The target was the toxin CcdB from Devosia. The binder, a 124-residue nanobody, was modelled against a largely hydrophobic site formed by strands and their adjoining loops.

Target sequence: MARYDVRSSADGYLYVEVQADILDQLNTRVVIPLMSLDVAPVPAGRLNPIIRVADVPLSLVTQYLAAVRASTLGPVVGSVAHEQDRISLALDMLLKGY

Starting nanobody sequence: QVQLQESGGGLVQAGGSLRLSCATSTHLSDSTVMAWFRQAPGKEREFVAVLIPILSKIDYANSVKNRFTISRDNAKNTVYLQMNSLKPEDTAVYYCAAGRYLNGYREEERYNNWGQGTQVTVSS

Computed backbone of the complex, before any changes:
């Protein structure tokens, strides 16, 4: 498990792990859903960057950030670590407003 | 570990059609990457087609685009490869593969579940 891993879930959605790796012994994970543009809320600037997975554009719906038990996450299906700067800015917008 | 079994291969004349099936031993989640690869004698295994349901993604190798169609039937736990307008250069052993990594789906190393293969021979 690593920060920026993309996880599947039984609910049929993809999730990005945004929890720091030093906390990987916790039984919970902080995740943000990646949603297709036809079902995601209208993207709001830096809060909702568009992130491509297998060349498919998905919205990072940062305002839907949640803590879940690690046991409920499906397997790792990819990584968006290469987008870490944009994800960090989205988290800053959510948590700090700047 | 999922078990994959291909069927439907055989001998066909150029211009003909075949439908390959890949039965899976269990229901596969929508995040499962399902692909077809093929290997001609003396050549490396090469990508043919991929289906990624959670992304509504289908892709093909350029050499088979518009002639081959990948699909699935969830009720039967089966993935298909419809091959039309077959050419002698399509002669190969065709493999069904399953993986979980969404990126790099054209690379055979991304797949850790493989069928045993089915021979397709296209005569001129």
């Amino acid at each position: 498990m690593a920060r920026y891993d993309v996880r599947s879930s039984a609910d049929g959605y993809l999730y990005v792990e945004v929890q720091a790796d030093i906390l990987d012994q916790l039984n919970t994970r902080v995740v943000i859903p990646l949603m297709s543009l036809d079902v995601a809320p209208v993207p709001a600037g830096r809060l909702n960057p568009i992130i491509r997975v297998a060349d498919v554009p998905l919205s990072l719906v940062t305002q839907y950030l949640a803590a879940v038990r690690a046991s409920t996450l499906g397997p790792v299906v990819g990584s968006v670590a290469h987008e870490q700067d944009r994800i960090s800015l989205a988290l800053d917008m959510l948590l700090k407003g700047y | 570990q999922v078990q994959l079994q291909e069927s439907g291969g055989g001998l066909v004349q150029a211009g003909g059609s075949l439908r390959l099936s890949c039965a899976t031993s269990t229901h596969l989640s929508d995040s499962t990457v399902m692909a077809w690869f093929r290997q001609a004698p003396g050549k490396e295994r090469e990508f043919v087609a991929v289906l990624i349901p959670i992304l509504s993604k289908i892709d093909y190798a350029n050499s088979v685009k518009n002639r081959f169609t990948i699909s699935r039937d969830n009720a039967k736990n089966t993935v298909y490869l419809q091959m039309n307008s077959l050419k002698p250069e399509d002669t190969a052993v065709y493999y069904c593969a399953a993986g979980r990594y969404l990126n790099g789906y054209r690379e055979e190393e991304r797949y850790n579940n493989w069928g045993q293969g089915t021979q397709v021979t296209v005569s001129s």

All structures and outcomes were computed rather than measured, with each effect obtained by comparing predicted interfaces. Residues were numbered sequentially along each chain, without an antibody numbering scheme.

The starting nanobody served as the first working design. In its CDR2, Ile54 rested on target Leu14, and Leu55 lay against target Val53, Val56 and Leu58. Binder Lys57 ran along target Val56 and hydrogen-bonded to the backbone of target Ala54. In CDR3, Tyr101 lay against target Val77, while Leu102 sat among target Leu14, Val53 and Val77 and shared a backbone-to-backbone hydrogen bond with that last residue. Binder Asn103 hydrogen-bonded to the backbone of target Ala54, and binder Tyr105 leaned on the same alanine.

## Design 1: L55V, R100K and L102I

Combining L55V, R100K and L102I made predicted affinity fall sharply. The nanobody could no longer be placed reliably on the target. Although chemically conservative, both leucine replacements moved the side-chain branch next to the backbone, which may have spoiled the fit around target Val53. Binder Arg100 had only grazed the target, but no substitution could be blamed individually.

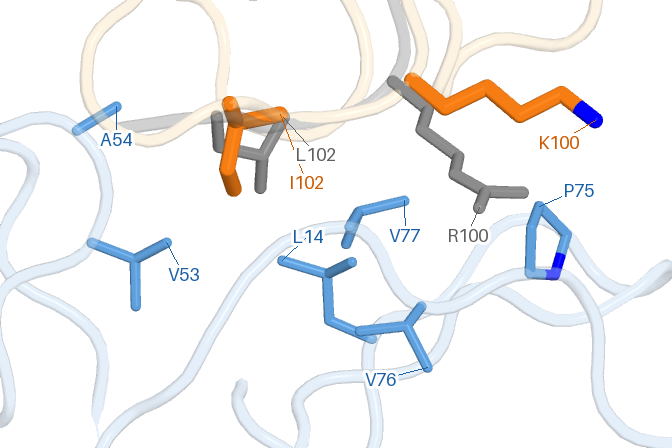
L102I and R100K near target Leu14, Val53, Pro75 and Val77, with old side chains in gray, new ones in orange and target residues in blue. Each close-up shows one of several predicted models, with close polar atoms joined by dashes; the discussion ignores those that don't recur across predictions.

## Design 2: S31T, I54F and K57S

The variant carrying S31T, I54F and K57S was expected to be a much weaker binder. No dependable complex emerged. Phenylalanine may have been too bulky against target Leu14, and serine was probably too short to replace lysine at target Ala54 and Val56. S31T added a methyl group in CDR1, at a position that had brushed target Ser8 and Val77.

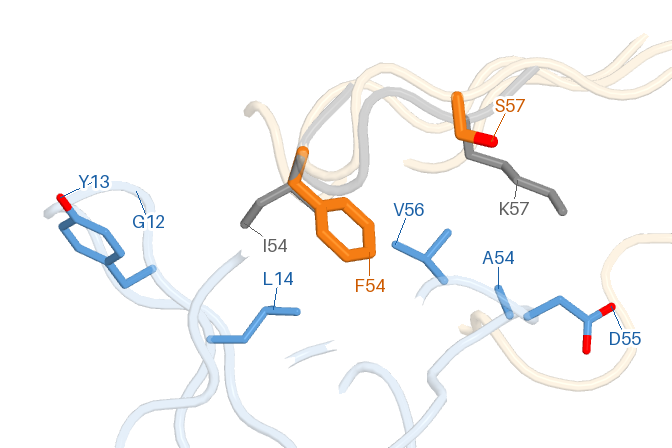
I54F and K57S laid onto the earlier design's pose, near target Leu14, Ala54 and Val56.

## Design 3: R100L

R100L left predicted affinity essentially unchanged. The arginine in CDR3 had skimmed target Pro75, Val76 and Val77, whereas leucine settled against the proline. An aliphatic side chain suited that nonpolar ring, but the contact brought no net benefit and the substitution was not adopted here.

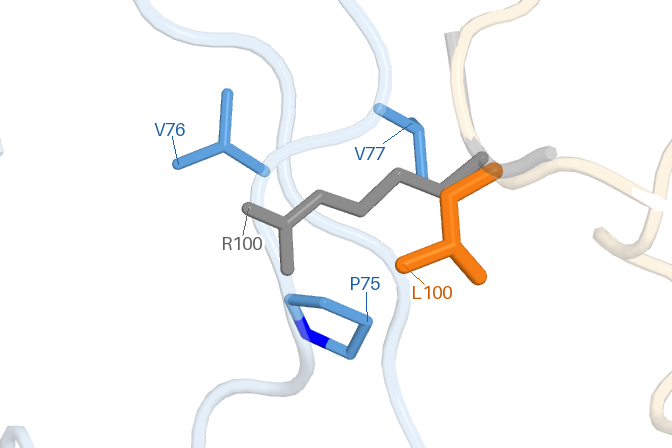
R100L beside target Pro75, Val76 and Val77.

## Design 4: L55W, R100F and N103I

Together, L55W, R100F and N103I were expected to hurt badly. The binding orientation became uncertain. Tryptophan may have overfilled the space beside target Val53, Val56 and Leu58, and isoleucine had no polar group to replace the asparagine's bond to target Ala54. These effects could not be separated from that of the new phenylalanine.

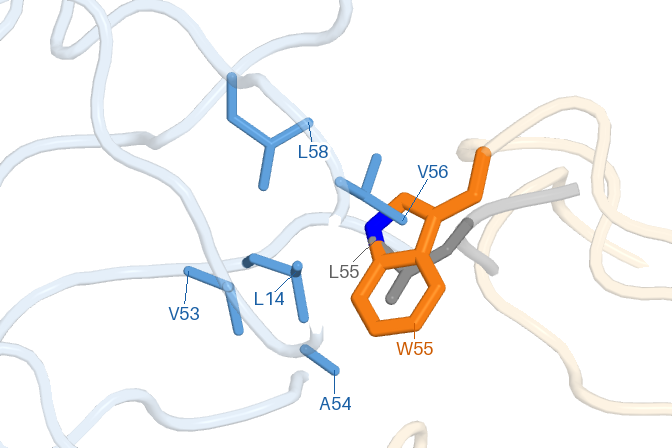
L55W near target Leu14, Val53, Val56 and Leu58.

## Design 5: N103L

Predicted affinity fell with N103L. Leucine made nonpolar contact with target Val53 and Ala54, but gave up the hydrogen bond from asparagine to the alanine's backbone. Because the two side chains are similar in size, the result suggested that the polar bond was worth more than the added packing.

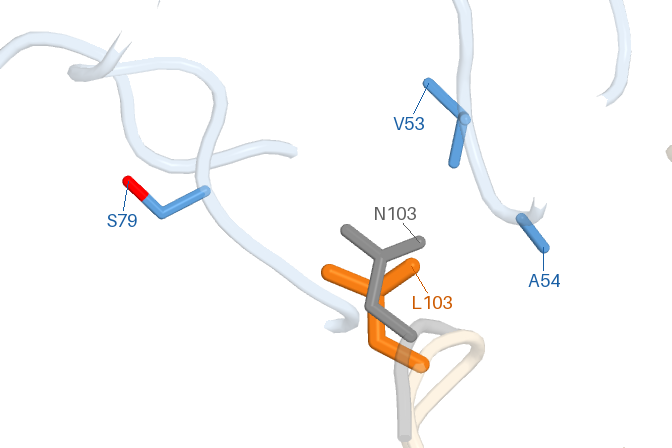
N103L near target Val53, Ala54 and Ser79.

## Design 6: L55F

L55F was expected to give a weaker binder. The ring kept the leucine's contacts with target Val53, Val56 and Leu58 and also reached target Leu14 and Ala54. However, binder Lys57 lost its packing against target Val56, as did binder Leu102 against target Leu14. The larger side chain appeared to gain contact at its neighbours' expense.

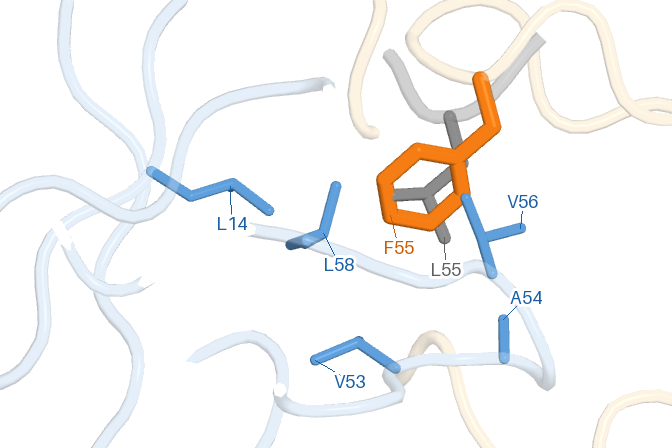
L55F among target Leu14, Val53, Ala54, Val56 and Leu58.

## Design 7: I52G, Y101Q and N103D

With I52G, Y101Q and N103D, predicted affinity fell steeply. The complex was too uncertain for its contacts to be read. Glycine removed a CDR2 side chain that had lightly touched target Ala54, possibly loosening the loop, and glutamine replaced the ring on target Val77. Aspartate, unlike asparagine, offered no side-chain hydrogen-bond donor for the backbone of target Ala54.

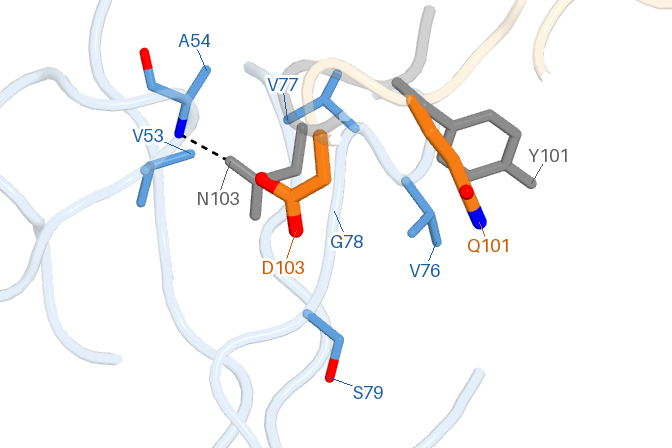
N103D and Y101Q near target Val53, Ala54 and Val77.

## Design 8: K57R, Y101H and Y105K

The combination of K57R, Y101H and Y105K was expected to hurt severely. It yielded no trustworthy binding arrangement. The tyrosines that had covered target Val77 and Ala54 both became more polar residues, while the lysine beside target Val56 became a bulkier arginine. Reduced nonpolar packing was one plausible cause.

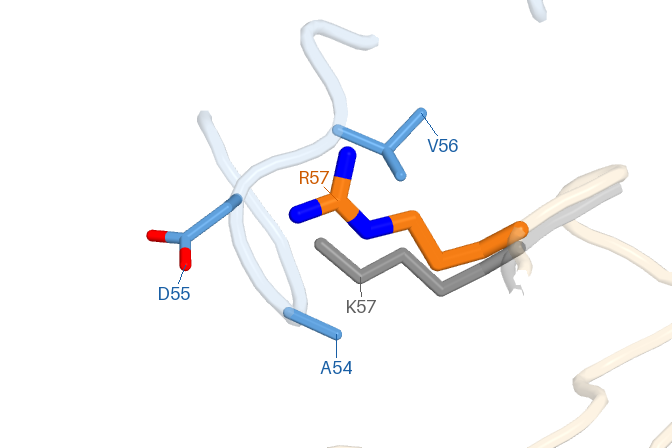
K57R beside target Ala54, Asp55 and Val56.

## Design 9: K57Q

The K57Q variant was expected to be a weaker binder. Glutamine still lay along target Val56 but did not form the lysine's hydrogen bond to the backbone of target Ala54. A new contact between binder Ile54 and target Gly12 did not compensate. The shorter, neutral amide was apparently a poor stand-in for a long, charged donor.

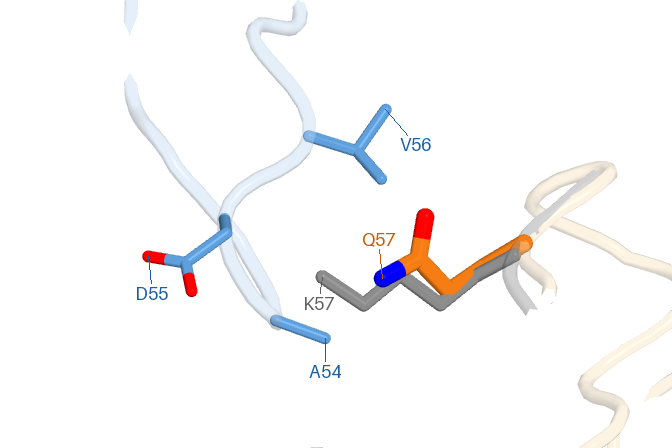
K57Q beside target Ala54, Asp55 and Val56.

## Design 10: L102S

L102S alone produced a large fall in predicted affinity. Leucine had filled the space among target Leu14, Val53 and Val77, and with serine the nanobody had no well-defined placement. The backbone bond to target Val77 remained chemically possible, so the small polar replacement probably failed through loss of hydrophobic packing.

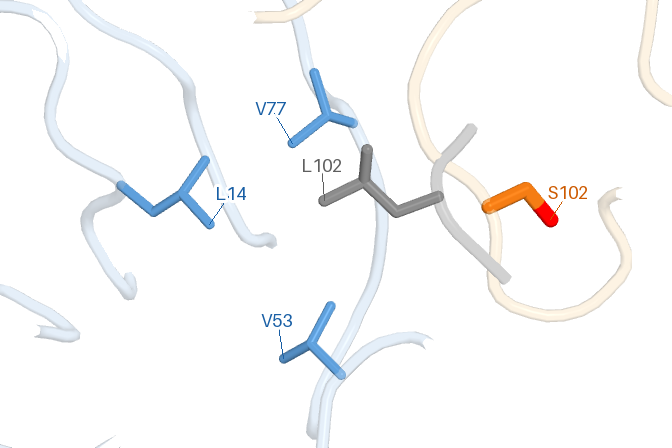
L102S laid onto the earlier design's pose, among target Leu14, Val53 and Val77.

## Design 11: Y105L

Y105L was expected to hurt. Tyrosine had leaned on target Ala54, whereas leucine made no persistent contact with the target. Binder Asn103 also lost its hydrogen bond to that alanine, suggesting that the tyrosine helped to position the neighbouring part of CDR3.

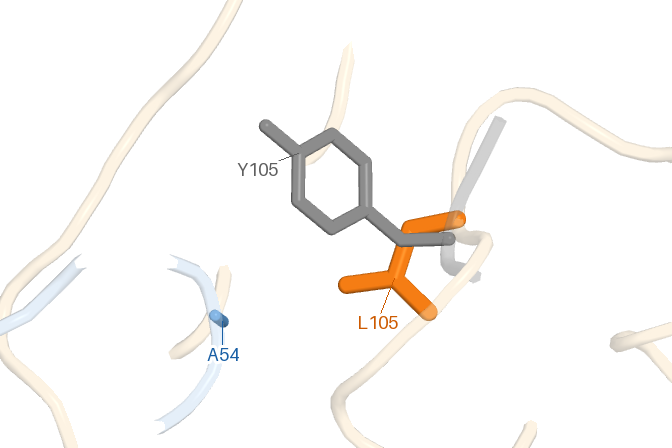
Y105L near target Ala54.

## Design 12: K57Y

Predicted affinity fell when K57Y was introduced. Like glutamine, tyrosine preserved the contact with target Val56 but lacked the hydrogen bond to target Ala54. The agreement between such different replacements suggested that packing alone was insufficient here, and that the lysine's bond or positive charge mattered.

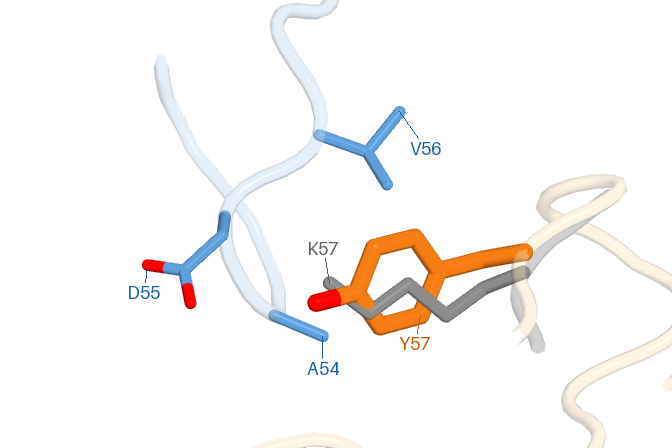
K57Y beside target Ala54, Asp55 and Val56.

## Design 13: Y105K

On its own, Y105K was expected to yield a weaker binder. Lysine only brushed target Ala54, where the tyrosine had packed. A flexible, charged chain probably covered the alanine's small nonpolar surface less well than a flat ring.

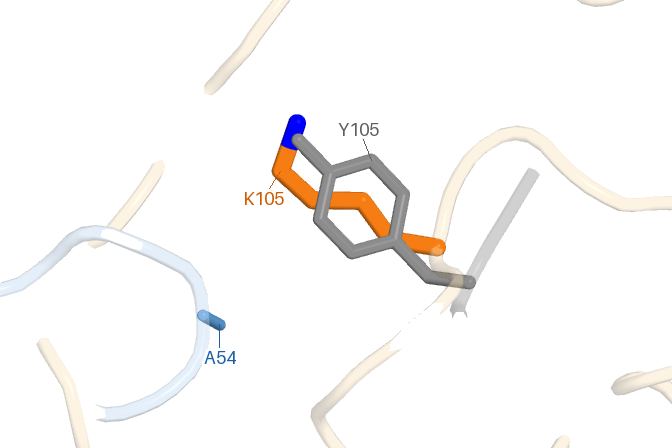
Y105K near target Ala54.

## Design 14: L55S

The nanobody with L55S was expected to be a far weaker binder. Its position on the target could not be established with confidence. Serine was probably too small and polar to cover target Val53, Val56 and Leu58. Taken with L55F, this pointed to a patch that favored a medium-sized hydrophobic side chain.

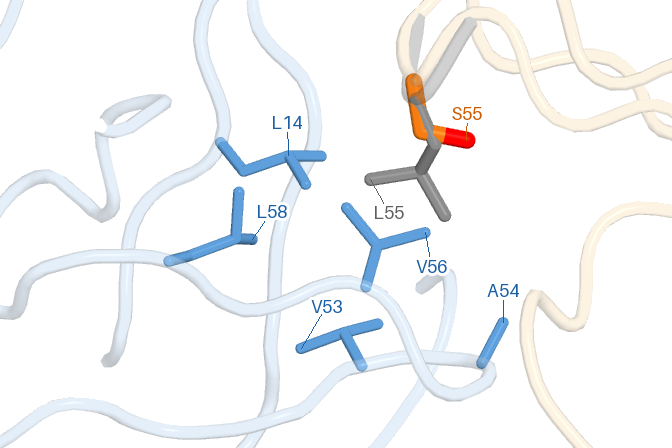
L55S laid onto the earlier design's pose, near target Val53, Val56 and Leu58.

## Design 15: Y101R

Predicted affinity rose with Y101R, and this variant became the working design. Tyrosine had packed against target Val77, whereas arginine only skimmed the target from Val76 to Ser79. Elsewhere, binder Ile54 gained contact with target Gly12, and binder Arg100 settled onto target Pro75. The new arginine's own contacts did not explain the gain, although it may have allowed the loops to seat better.

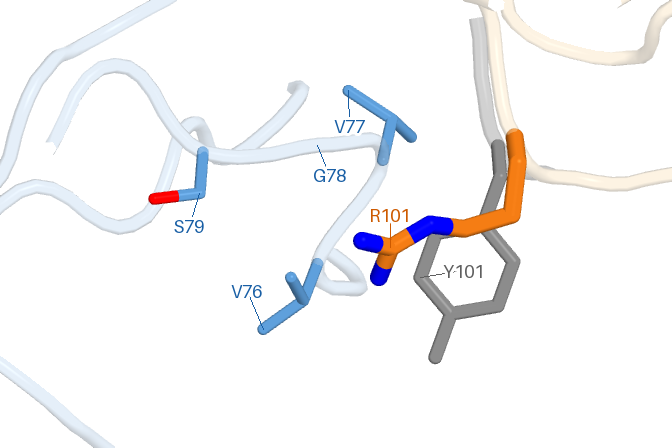
Y101R beside target Val76, Val77, Gly78 and Ser79.

## Design 16: Y105M

Added to the new working design, Y105M was expected to hurt greatly. Methionine lost the tyrosine's contact with target Ala54 and found no lasting alternative. This again suggested a preference for tyrosine, although the contacts did not explain why the penalty was larger than for leucine or lysine in the earlier background.

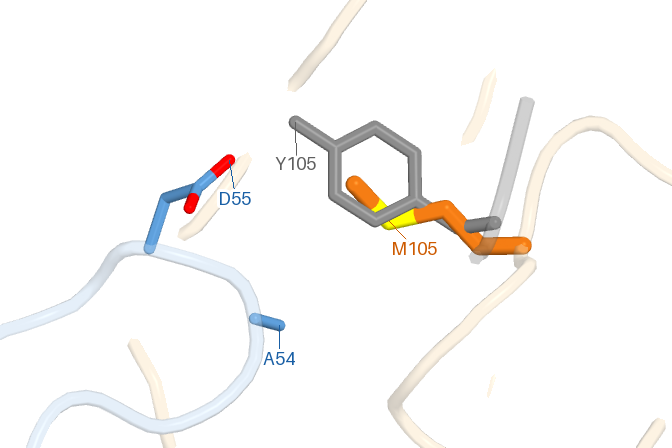
Y105M near target Ala54 and Asp55.

## Design 17: D30S, S56R and R100L

D30S, S56R and R100L were jointly expected to help, and all three joined Y101R in the working design. Binder Ser56 had made no consistent contact, but arginine reached the target's loop residues Ser36 and Asp38, forming a hydrogen bond with the first and a salt bridge with the second. In CDR1, Ser30 grazed target Gly12 where aspartate had been unengaged, and binder Ser31 gained a hydrogen bond to target Ser8. Binder Leu100 maintained the contact with target Pro75.

The new polar interactions were a plausible source of the gain, since R100L had been neutral in the starting background. Neither D30S nor S56R was tested alone, however, so the credit belonged to the set.

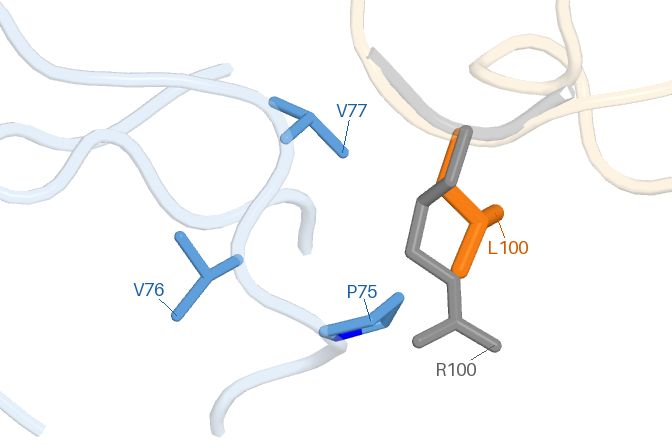
R100L beside target Pro75, Val76 and Val77.

## Design 18: K57R, L102V and Y105F

Predicted affinity fell by a wide margin with K57R, L102V and Y105F. Arginine reproduced the lysine's contacts. Valine kept the packing and backbone bond with target Val77 and touched target Ala54, but no longer reached target Leu14 or Val53. Phenylalanine did not hold the tyrosine's contact with target Ala54, hinting that a ring alone might not suffice.

Binder Ile54 and Leu55 also lost their packing against target Tyr13 and Leu58, respectively, and binder Asn103 lost its hydrogen bond. The disturbance thus spanned both loops and could not be assigned to one substitution.

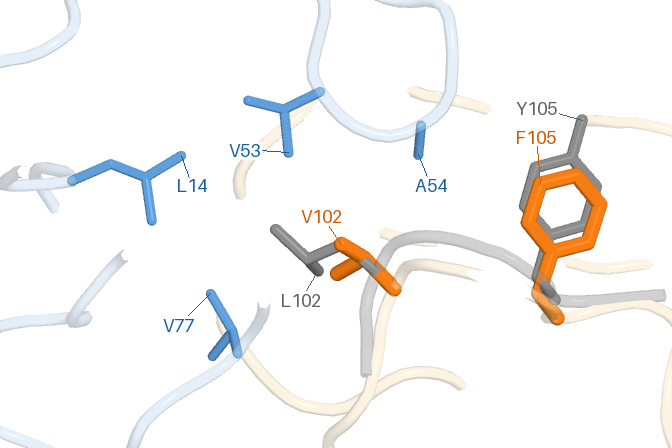
L102V and Y105F near target Leu14, Val53, Ala54 and Val77.

## Design 19: L55E, L100F and R101P

L55E, L100F and R101P were expected to make a much weaker binder. No reliable complex was obtained. Glutamate brought a charge to the position facing target Val53, Val56 and Leu58, and phenylalanine added bulk beside target Pro75. Proline may have distorted CDR3 just before binder Leu102 and its backbone bond. Any of these could have contributed.

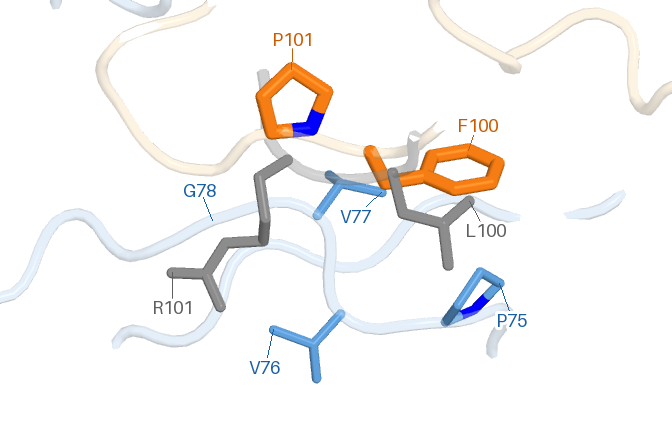
L100F and R101P laid onto the earlier design's pose, beside target Pro75, Val76, Val77 and Gly78.

## The final design

Design 17 was the best overall. It carried D30S, S56R, R100L and Y101R, had a confidently predicted interface, and was expected to be a much stronger binder than the starting nanobody.

Final sequence: QVQLQESGGGLVQAGGSLRLSCATSTHLSSSTVMAWFRQAPGKEREFVAVLIPILRKIDYANSVKNRFTISRDNAKNTVYLQMNSLKPEDTAVYYCAAGLRLNGYREEERYNNWGQGTQVTVSS

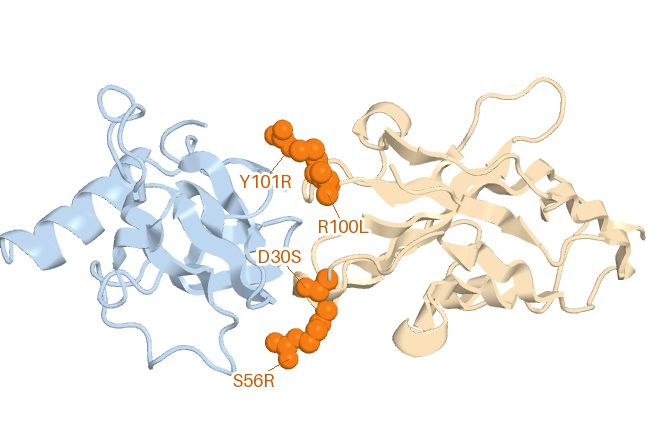
The whole final complex, with the target in pale blue, the binder in pale orange and the side chains that differ from the start as orange spheres.

## What the predictions favored

The predictions favored a hydrophobic centre built on leucines at binder positions 55 and 102, covering target Leu14, Val53, Val56, Leu58 and Val77. Binder Ile54 extended this surface over target Gly12, Tyr13 and Leu14, although it was never varied alone. Around target Ala54, the preferred binder residues were a long, basic hydrogen-bond donor at 57, asparagine at 103 and tyrosine at 105.

The gains came at the edges of this centre. Arginine was favored over tyrosine at binder position 101, and position 100 accepted either arginine or leucine beside target Pro75. Binder Ser30 and Arg56 were favored as part of a set that added polar bonds to target Ser8, Ser36 and Asp38.

The predictions argued against serine in place of either central leucine, an aromatic ring at binder position 55, and leucine, lysine or methionine at 105. They also disfavored giving up the hydrogen bonds to the backbone of target Ala54, even in exchange for more hydrophobic contact.